# Minibinder design against ribosomal protein uL18

The target was large ribosomal subunit protein uL18 from the Patescibacteria group.

Target sequence: MNNTLLEKKLARVKRVRANMVGSAQKPRLTVYRSNKYMYVQAIDDQAQKTVAAANTCQAKKAQTKTEQATVAAQAVASQLKSKKITALIFDRGSYKYHGRVKAVAEALRAEGLHV

Starting binder sequence: SSFKEVVKEIKEELWLMLAKYSRAARFVKDIKEELEDGEEKEKLKRIIKILDNMADSLMDMIGELEQ

In silico complex, binder last:
Amino acid sequence: MNNTLLEKKLARVKRVRANMVGSAQKPRLTVYRSNKYMYVQAIDDQAQKTVAAANTCQAKKAQTKTEQATVAAQAVASQLKSKKITALIFDRGSYKYHGRVKAVAEALRAEGLHV
Amino acid sequence: SSFKEVVKEIKEELWLMLAKYSRAARFVKDIKEELEDGEEKEKLKRIIKILDNMADSLMDMIGELEQ
């Protein structure tokens, strides 16, 4: 069944994704929230390589979800700095900019990265 | 040691797999957000629950290699 409105919305989603292509100098910082954890990766799409990564699987239970996300982002920032990478393309897709997603972006900025 | 180098390479491949998998899974989430409430949206919500579990399983494999 064809739905012209749905087709236009799908085209918009595809266009946004196509414009977010990471490189070695400016990797794509992506976040994924599962039911249990959050995964944060900086990806060089051109080389098909994960440049930096962290997750919340081993987070301390005393930490809030937002604190756990911040720690994961700080680990990613440390890995990026060791590779002298200073700028990122932030890829949150349809996730709202608040909570854990916001915590990741703010933590990366606090570490000096251009997000 | 050469085994530590092999483990590192396996982990890198698994992280890349998780990255590609999560990008596809997030595409499903992005499409779901564009749907109005109804049966199609509910089907995607069920699929997303499965996709979340699979992502967590991929991470469990990476965790095994870190021990």
């Amino acid at each position: 069944m064809n739905n012209t409105l749905l087709e236009k919305k799908l085209a918009r989603v595809k266009r946004v994704r196509a414009n977010m292509v990471g490189s070695a100098q400016k990797p794509r910082l992506t976040v994924y929230r599962s039911n249990k954890y959050m995964y944060v990766q900086a990806i060089d799409d051109q080389a098909q390589k994960t440049v930096a990564a962290a997750n919340t699987c081993q987070a301390k239970k005393a930490q809030t979800k937002t604190e756990q996300a911040t720690v994961a982002a700080q680990a990613v920032a440390s890995q990026l700095k060791s590779k002298k990478i200073t700028a990122l393309i932030f890829d949150r897709g349809s996730y709202k900019y608040h909570g854990r997603v916001k915590a990741v972006a703010e933590a990366l900025r606090a570490e000096g990265l251009h997000v | 040691s050469s085994f530590k180098e092999v483990v590192k390479e396996i982990k890198e491949e698994l992280w890349l797999m998780l990255a590609k998998y999560s990008r596809a899974a997030r595409f499903v989430k992005d499409i779901k957000e564009e749907l109005e409430d109804g049966e199609e949206k509910e089907k995607l919500k069920r699929i997303i629950k499965i996709l979340d579990n699979m992502a967590d399983s991929l991470m469990d494999m990476i965790g095994e290699l870190e021990q």

All structures and binding effects here were computational predictions, not experimental measurements.

## Round 1: R26K + E66N

Binder R26, in helix 1, formed a salt bridge with target D91, hydrogen-bonded to T30 and the V31 and D91 backbone, and lay against R92 and Y95. Binder E66, in helix 2, had no stable contact. The variant was predicted to bind less tightly than the parent sequence.

K26 kept the polar bonds but traded contact with target R92 and Y95 for Y32, while N66 stayed unengaged. Positive charge alone may not substitute for arginine's broad, flat end group.

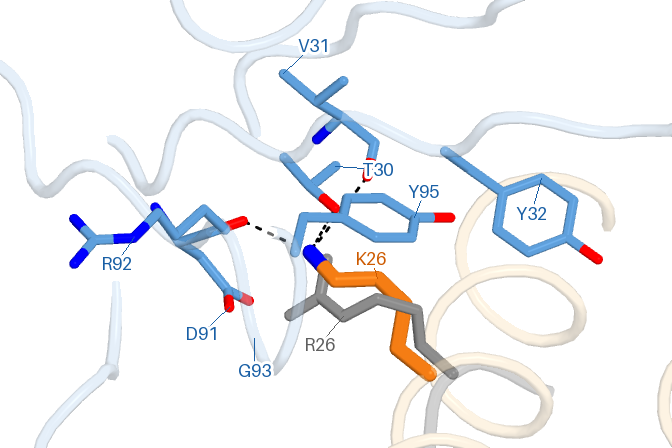
R26K near target T30, V31, D91 and Y95, with the old side chain gray, the new one orange and target residues blue. Dashes in these pictures mark polar contacts in a single prediction; a bond that most other predictions lack is treated as absent in the text.

## Round 2: L18T + S22M

In helix 1, binder L18 rested against target Y39, and binder S22 against Y32. These replacements were a predicted setback for binding.

T18 still met target Y39 and M22 reached both tyrosines, but binder A19 and K20 lost target I43 and Q48, respectively. Methionine's bulk may have displaced the helix, or threonine may have covered the ring less well.

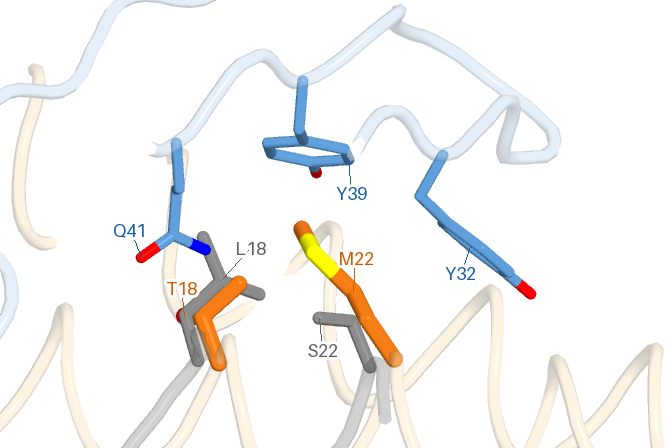
L18T and S22M beside target Y32, Y39 and Q41.

## Round 3: A19P + R26E

Binder A19 touched target I43, and binder R26 held its network around target D91. Together, the replacements hurt modelled binding badly.

P19 contacted target Q41 and I43, but E26 exchanged the whole network for a hydrogen bond to S94. A carboxylate near target D91 and a proline inside a helix were both plausible causes.

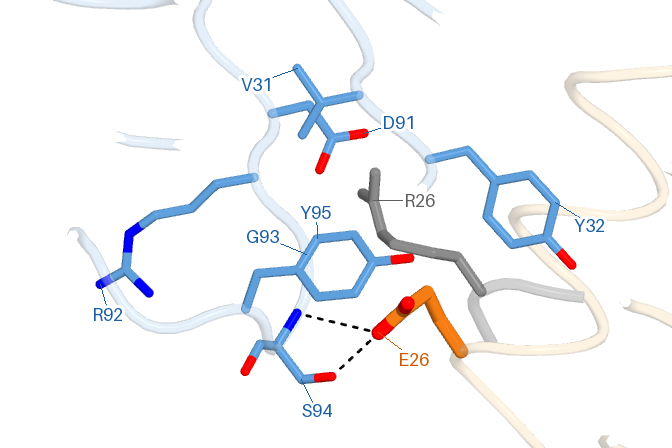
R26E with target V31, Y32, D91 and S94.

## Round 4: E34I + D60E

Binder E34, late in helix 1, contacted target K9, while binder D60 in helix 2 had no steady partner. When both replacements were introduced, predicted binding improved, and the variant became the parent sequence.

I34 nestled against L6, K9 and L10 of the target helix, a suitably greasy surface. The longer E60 reached a target loop, forming a salt bridge with K36, hydrogen-bonding to Y37 and touching C57. Either could have supplied the gain.

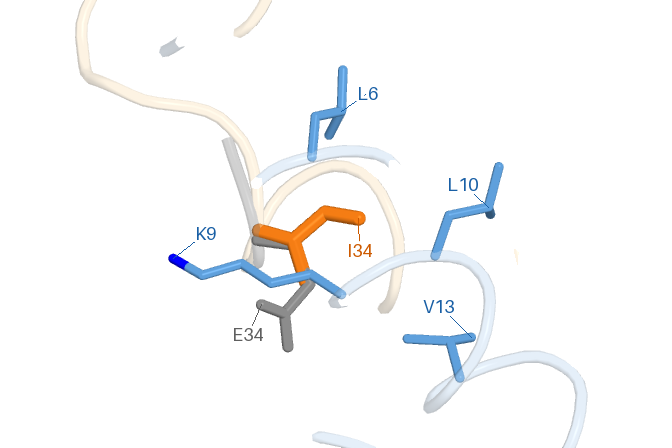
E34I with target L6, K9, L10 and V13.

## Round 5: E36K + L51R

Binder E36, in the loop, hydrogen-bonded to the backbone of target M1. Binder L51, in helix 2, grazed target Y32. The outcome was a large predicted loss of binding.

K36 of the binder only brushed target N2, R51 found no partner, and binder I55's eventual site, still A55, lost target Y32. Adding positive charge against a basic target may have contributed, as may disturbed helix packing.

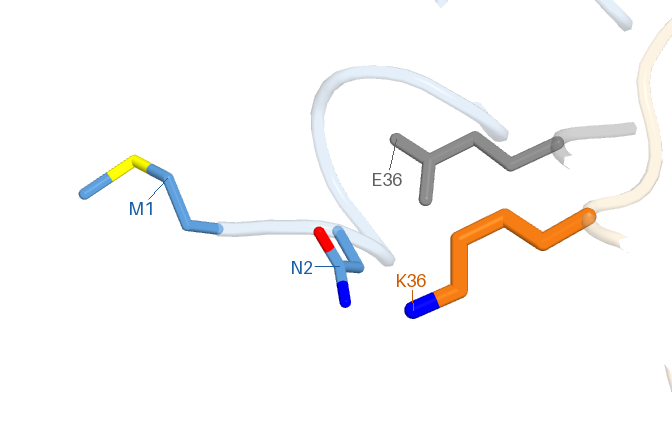
E36K near target M1 and N2.

## Round 6: R23A + A25L

In helix 1, binder R23 made backbone hydrogen bonds with target R17, close to the like charges of R17 and R28. Binder A25 lay against target Y32. Per the model, the pair probably impaired recognition severely.

A23 made no lasting contact. L25 stayed on target Y32, but binder W15 lost target Q41. Leucine may have been too large for its site, although the effect of removing arginine could not be separated.

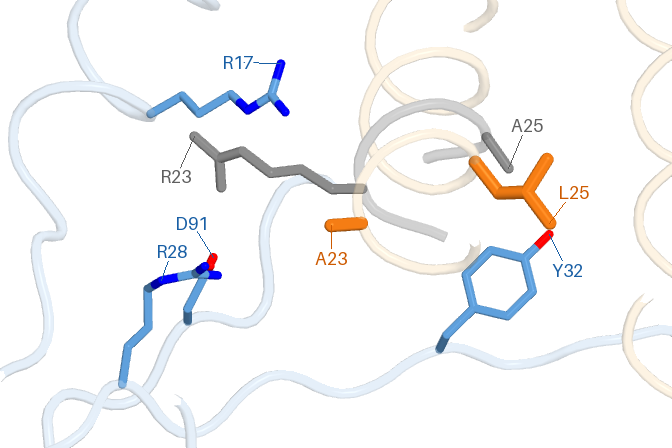
R23A and A25L with target R17, R28, Y32 and D91.

## Round 7: E33R + A55I

Binder E33 in helix 1 touched target S94, and binder A55 in helix 2 touched Y32. The modelled complex was less tight than that of the parent sequence.

R33 of the binder scarcely reached target S94, while I55 remained on Y32. Binder D30 lost a salt bridge with target R17. The charge reversal may have unsettled this stretch of helix 1.

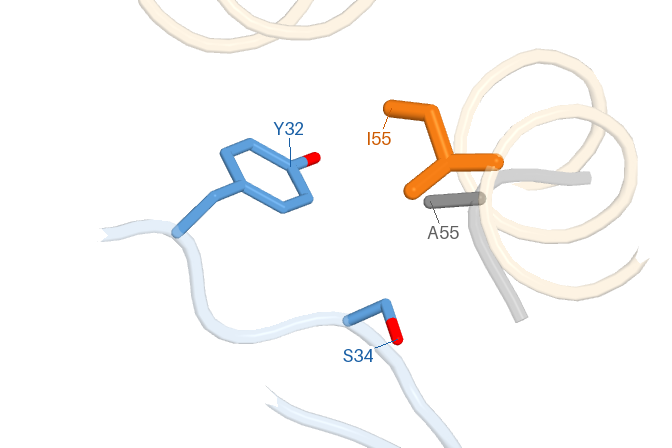
A55I beside target Y32 and S34.

## Round 8: L16E + E33R

Binder L16, in helix 1, lightly touched target Q48 and T50, and binder E33 sat against S94. This combination set predicted binding back.

E16 met target K49 and hydrogen-bonded to the T50 backbone. Binder R33 bonded to the target S94 backbone but approached K96, so repulsion may have offset the added bonds.

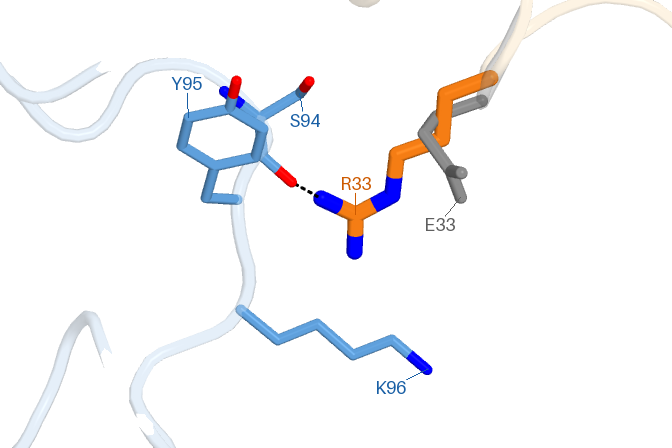
E33R with target S94, Y95 and K96.

## Round 9: W15K + E33R

Binder W15, in helix 1, spread across target Y39, Q41, T50 and A53 through N55. Binder E33 still met target S94. The replacements hurt computed binding.

K15 only skimmed target Y39, and binder R33 again bonded to the S94 backbone. Binder R26 lost its bond to target T30. E33R had now lost with three different partners, making it a suspect, though it was never tested alone.

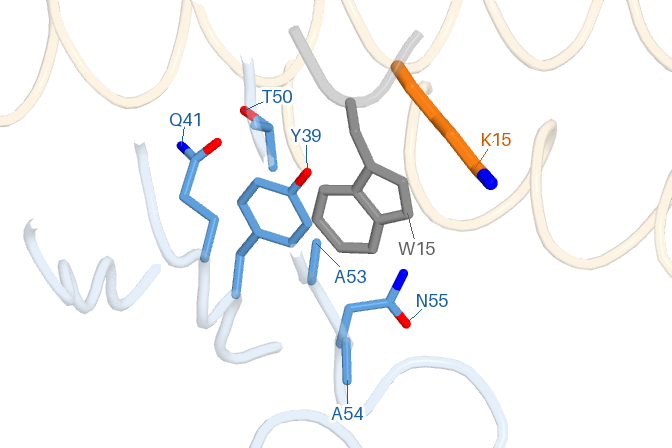
W15K with target Y39, Q41, T50 and A53 through N55.

## Round 10: W15K + S22A

Binder W15 covered the same patch, while binder S22 contacted target Y32 and hydrogen-bonded to Y39. With these replacements, predicted binding improved, and both entered the parent sequence.

K15 again made little contact, so tryptophan's broad footprint was evidently dispensable here. A22 touched both target tyrosines, binder A19 gained a backbone bond to target Q41, and binder R23 moved from target R17 to I43. Helix-friendly alanine may have seated the helix better.

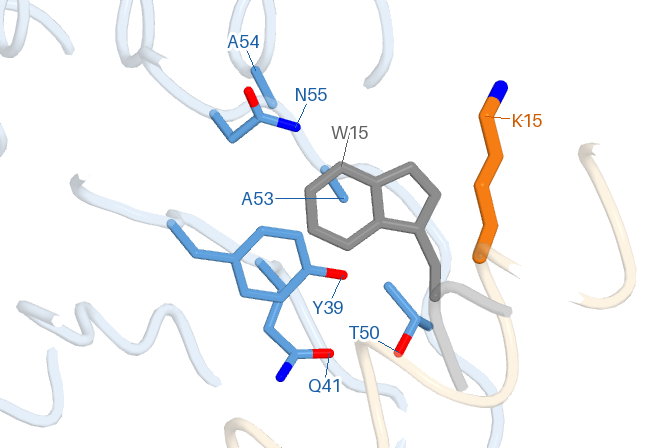
W15K near target Y39, Q41 and N55.

## Round 11: L18K + G63E

Binder L18 leaned on target Y39, and binder G63, in helix 2, had marginal contact with Q58. The result was a large drop in predicted binding.

K18 still touched target Y39 and E63 hydrogen-bonded to Q58, but binder A19, A22 and R23 lost target Q41, Y39 and I43, respectively. As in round 2, a polar residue at position 18 may have suited the aromatic surface poorly.

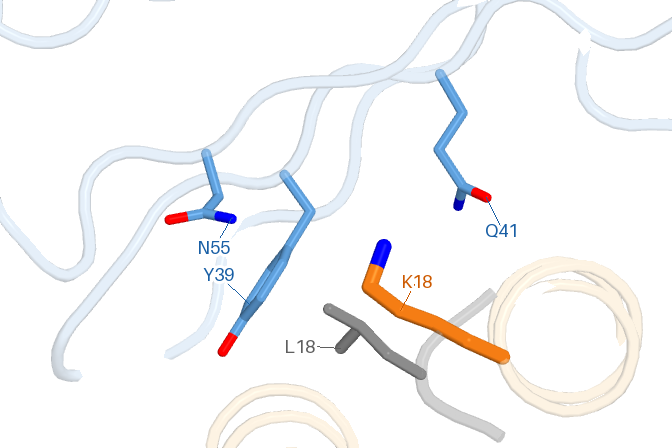
L18K with target Y39, Q41 and N55.

## Round 12: R26Y + D52Y

Binder R26 paired with target D91, and binder D52, in helix 2, hydrogen-bonded to target Y32 and touched S34 and N35. The model indicated that these replacements probably impaired recognition greatly.

Y26 bonded to target Y95 and the V31 backbone but could not form the salt bridge. Y52 kept target Y32 and left S34 and N35. The missing charge pair and crowding by the added rings were likely factors.

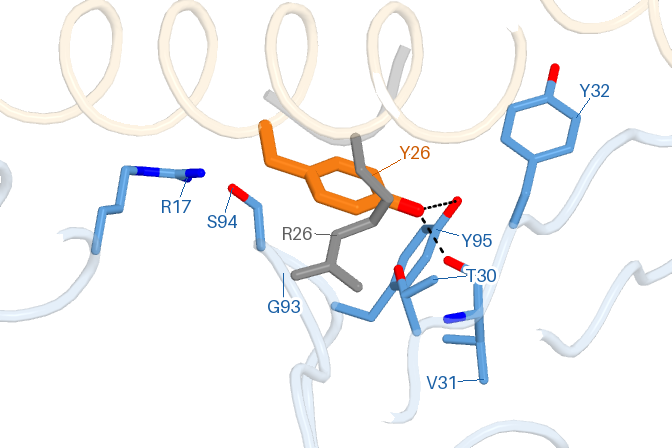
R26Y with target T30, V31, Y32, G93 and Y95.

## Round 13: R23S + A55I

Binder R23 touched target I43 near the like-charged R28, and binder A55 met target Y32. The variant was predicted to bind more tightly and became the parent sequence.

S23 hydrogen-bonded to target Q41 and removed that repulsion, while I55 offered Y32 a larger nonpolar surface. Arginine at position 23 was thus unnecessary, casting more suspicion on A25L in round 6. Likewise, A55I's success here pointed toward E33R in round 7.

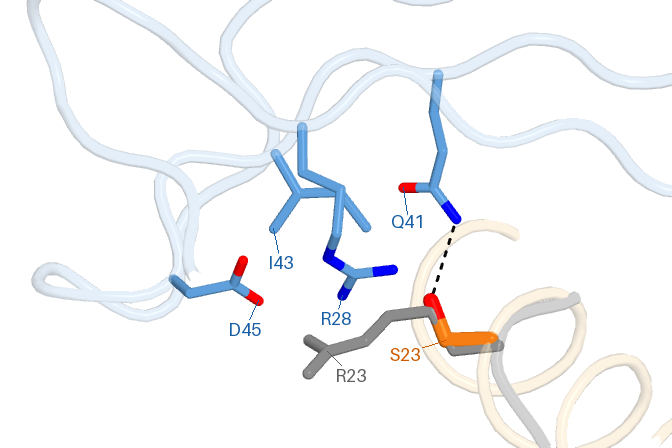
R23S with target R28, Q41, I43 and D45.

## Round 14: K29R + D52Q

Binder K29, in helix 1, lay against target Y32 and Y95, hydrogen-bonding to Y95 and the R33 backbone. Binder D52 engaged target Y32 and S34. These replacements were a setback for modelled binding.

Q52 preserved the contacts but not the charge. R29 lost target Y32 and lysine's bonds, bonding instead to S94 and sitting near the positive R33. Lysine probably fitted this site better.

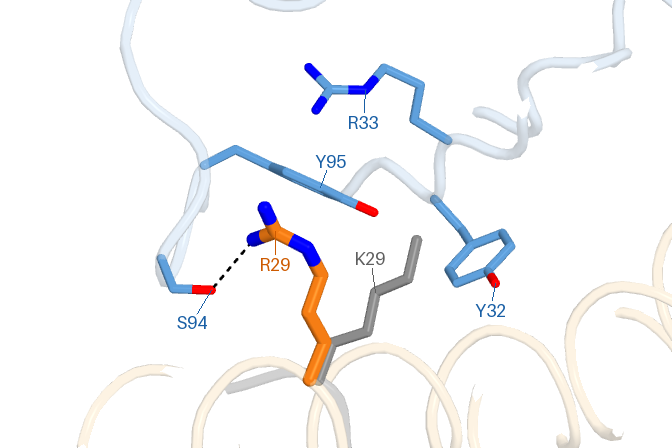
K29R with target Y32, R33, S94 and Y95.

## Round 15: R26Y + D30H

Binder R26 retained its salt bridge with target D91, and binder D30, a turn further along, hydrogen-bonded to the side chain and backbone of target S94. The pair hurt predicted binding.

Y26 hydrogen-bonded to target D91 without pairing charges. H30 touched target V13 and S94 but lacked aspartate's bonds. Both changes plausibly loosened the hold on this target loop.

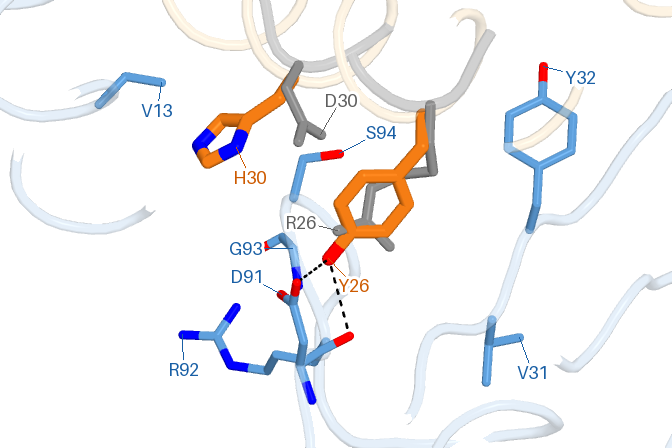
R26Y and D30H with target V13, D91, G93 and S94.

## Round 16: F27W + D52N

Binder F27, in helix 1, rested on target R17, and binder D52 bonded to target Y32. With both replacements, predicted binding held roughly steady, and the parent sequence was kept.

W27 additionally reached target V13, and N52 added a bond to N35. Binder K29 lost target Y32 and the R33 backbone, so gains and losses may have cancelled.

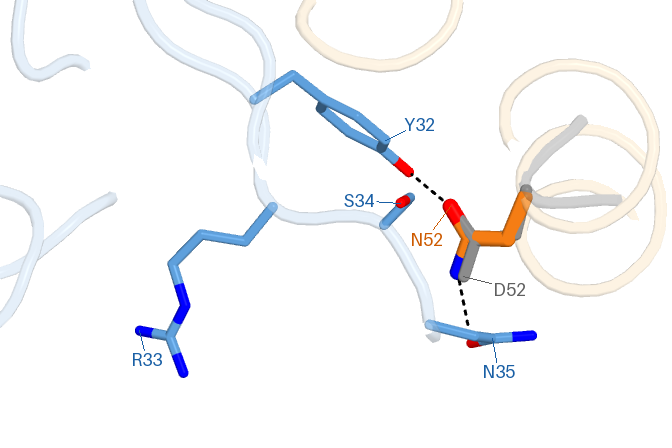
D52N with target Y32, R33, S34 and N35.

## Round 17: F27D + D56F

Binder F27 lay on target R17. Binder D56, in helix 2, hydrogen-bonded to target S34 and touched K36 and Y37. The outcome was a predicted loss of binding.

D27 formed a salt bridge with target R17. F56 met target Y37 and C57 but gave up the S34 bond, and binder E60 lost its bonds to K36 and Y37. The new charge pair apparently could not make up for that disruption and the lost ring at position 27.

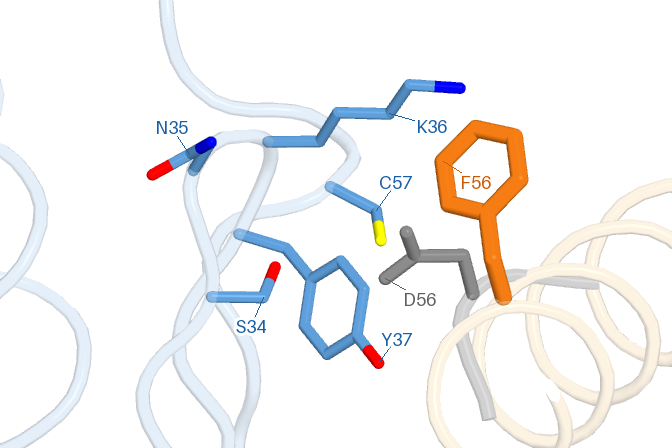
D56F with target S34, K36, Y37 and C57.

## Final design

The best design came from round 13 and carried W15K + S22A + R23S + E34I + A55I + D60E. It was predicted to bind far better than the start, with a confidently modelled interface.

Final binder sequence: SSFKEVVKEIKEELKLMLAKYASAARFVKDIKEILEDGEEKEKLKRIIKILDNMIDSLMEMIGELEQ

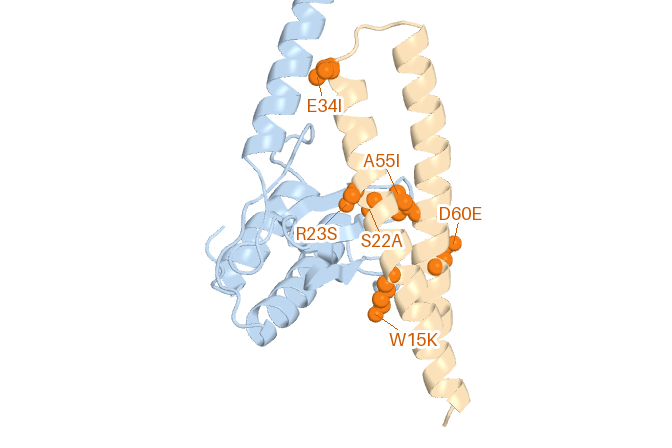
The final complex, with the target pale blue, the binder pale orange and side chains changed from the start as orange spheres.

## What the predictions favored

All replacements came in pairs, so single-position preferences remained inferences. Along helix 1, the predictions favored arginine at binder position 26 facing target D91, lysine at 29 against target Y32 and Y95, and aspartate at 30 bonding to target S94. Nonpolar side chains suited binder position 18 on target Y39 and position 34 on the target helix, with an aromatic at 27 over target R17. Small residues suited binder positions 19, 22, 23 and 25.

On helix 2, the favored binder had isoleucine at 55 and a short polar residue at 52 beside target Y32, plus acids at 56 and 60 facing the target's S34–Y37 loop.

The predictions argued against replacing binder R26, putting proline in helix 1, adding bulk at 22, 25, 52 or 56, and introducing positive charge at 18, 33, 36 or 51.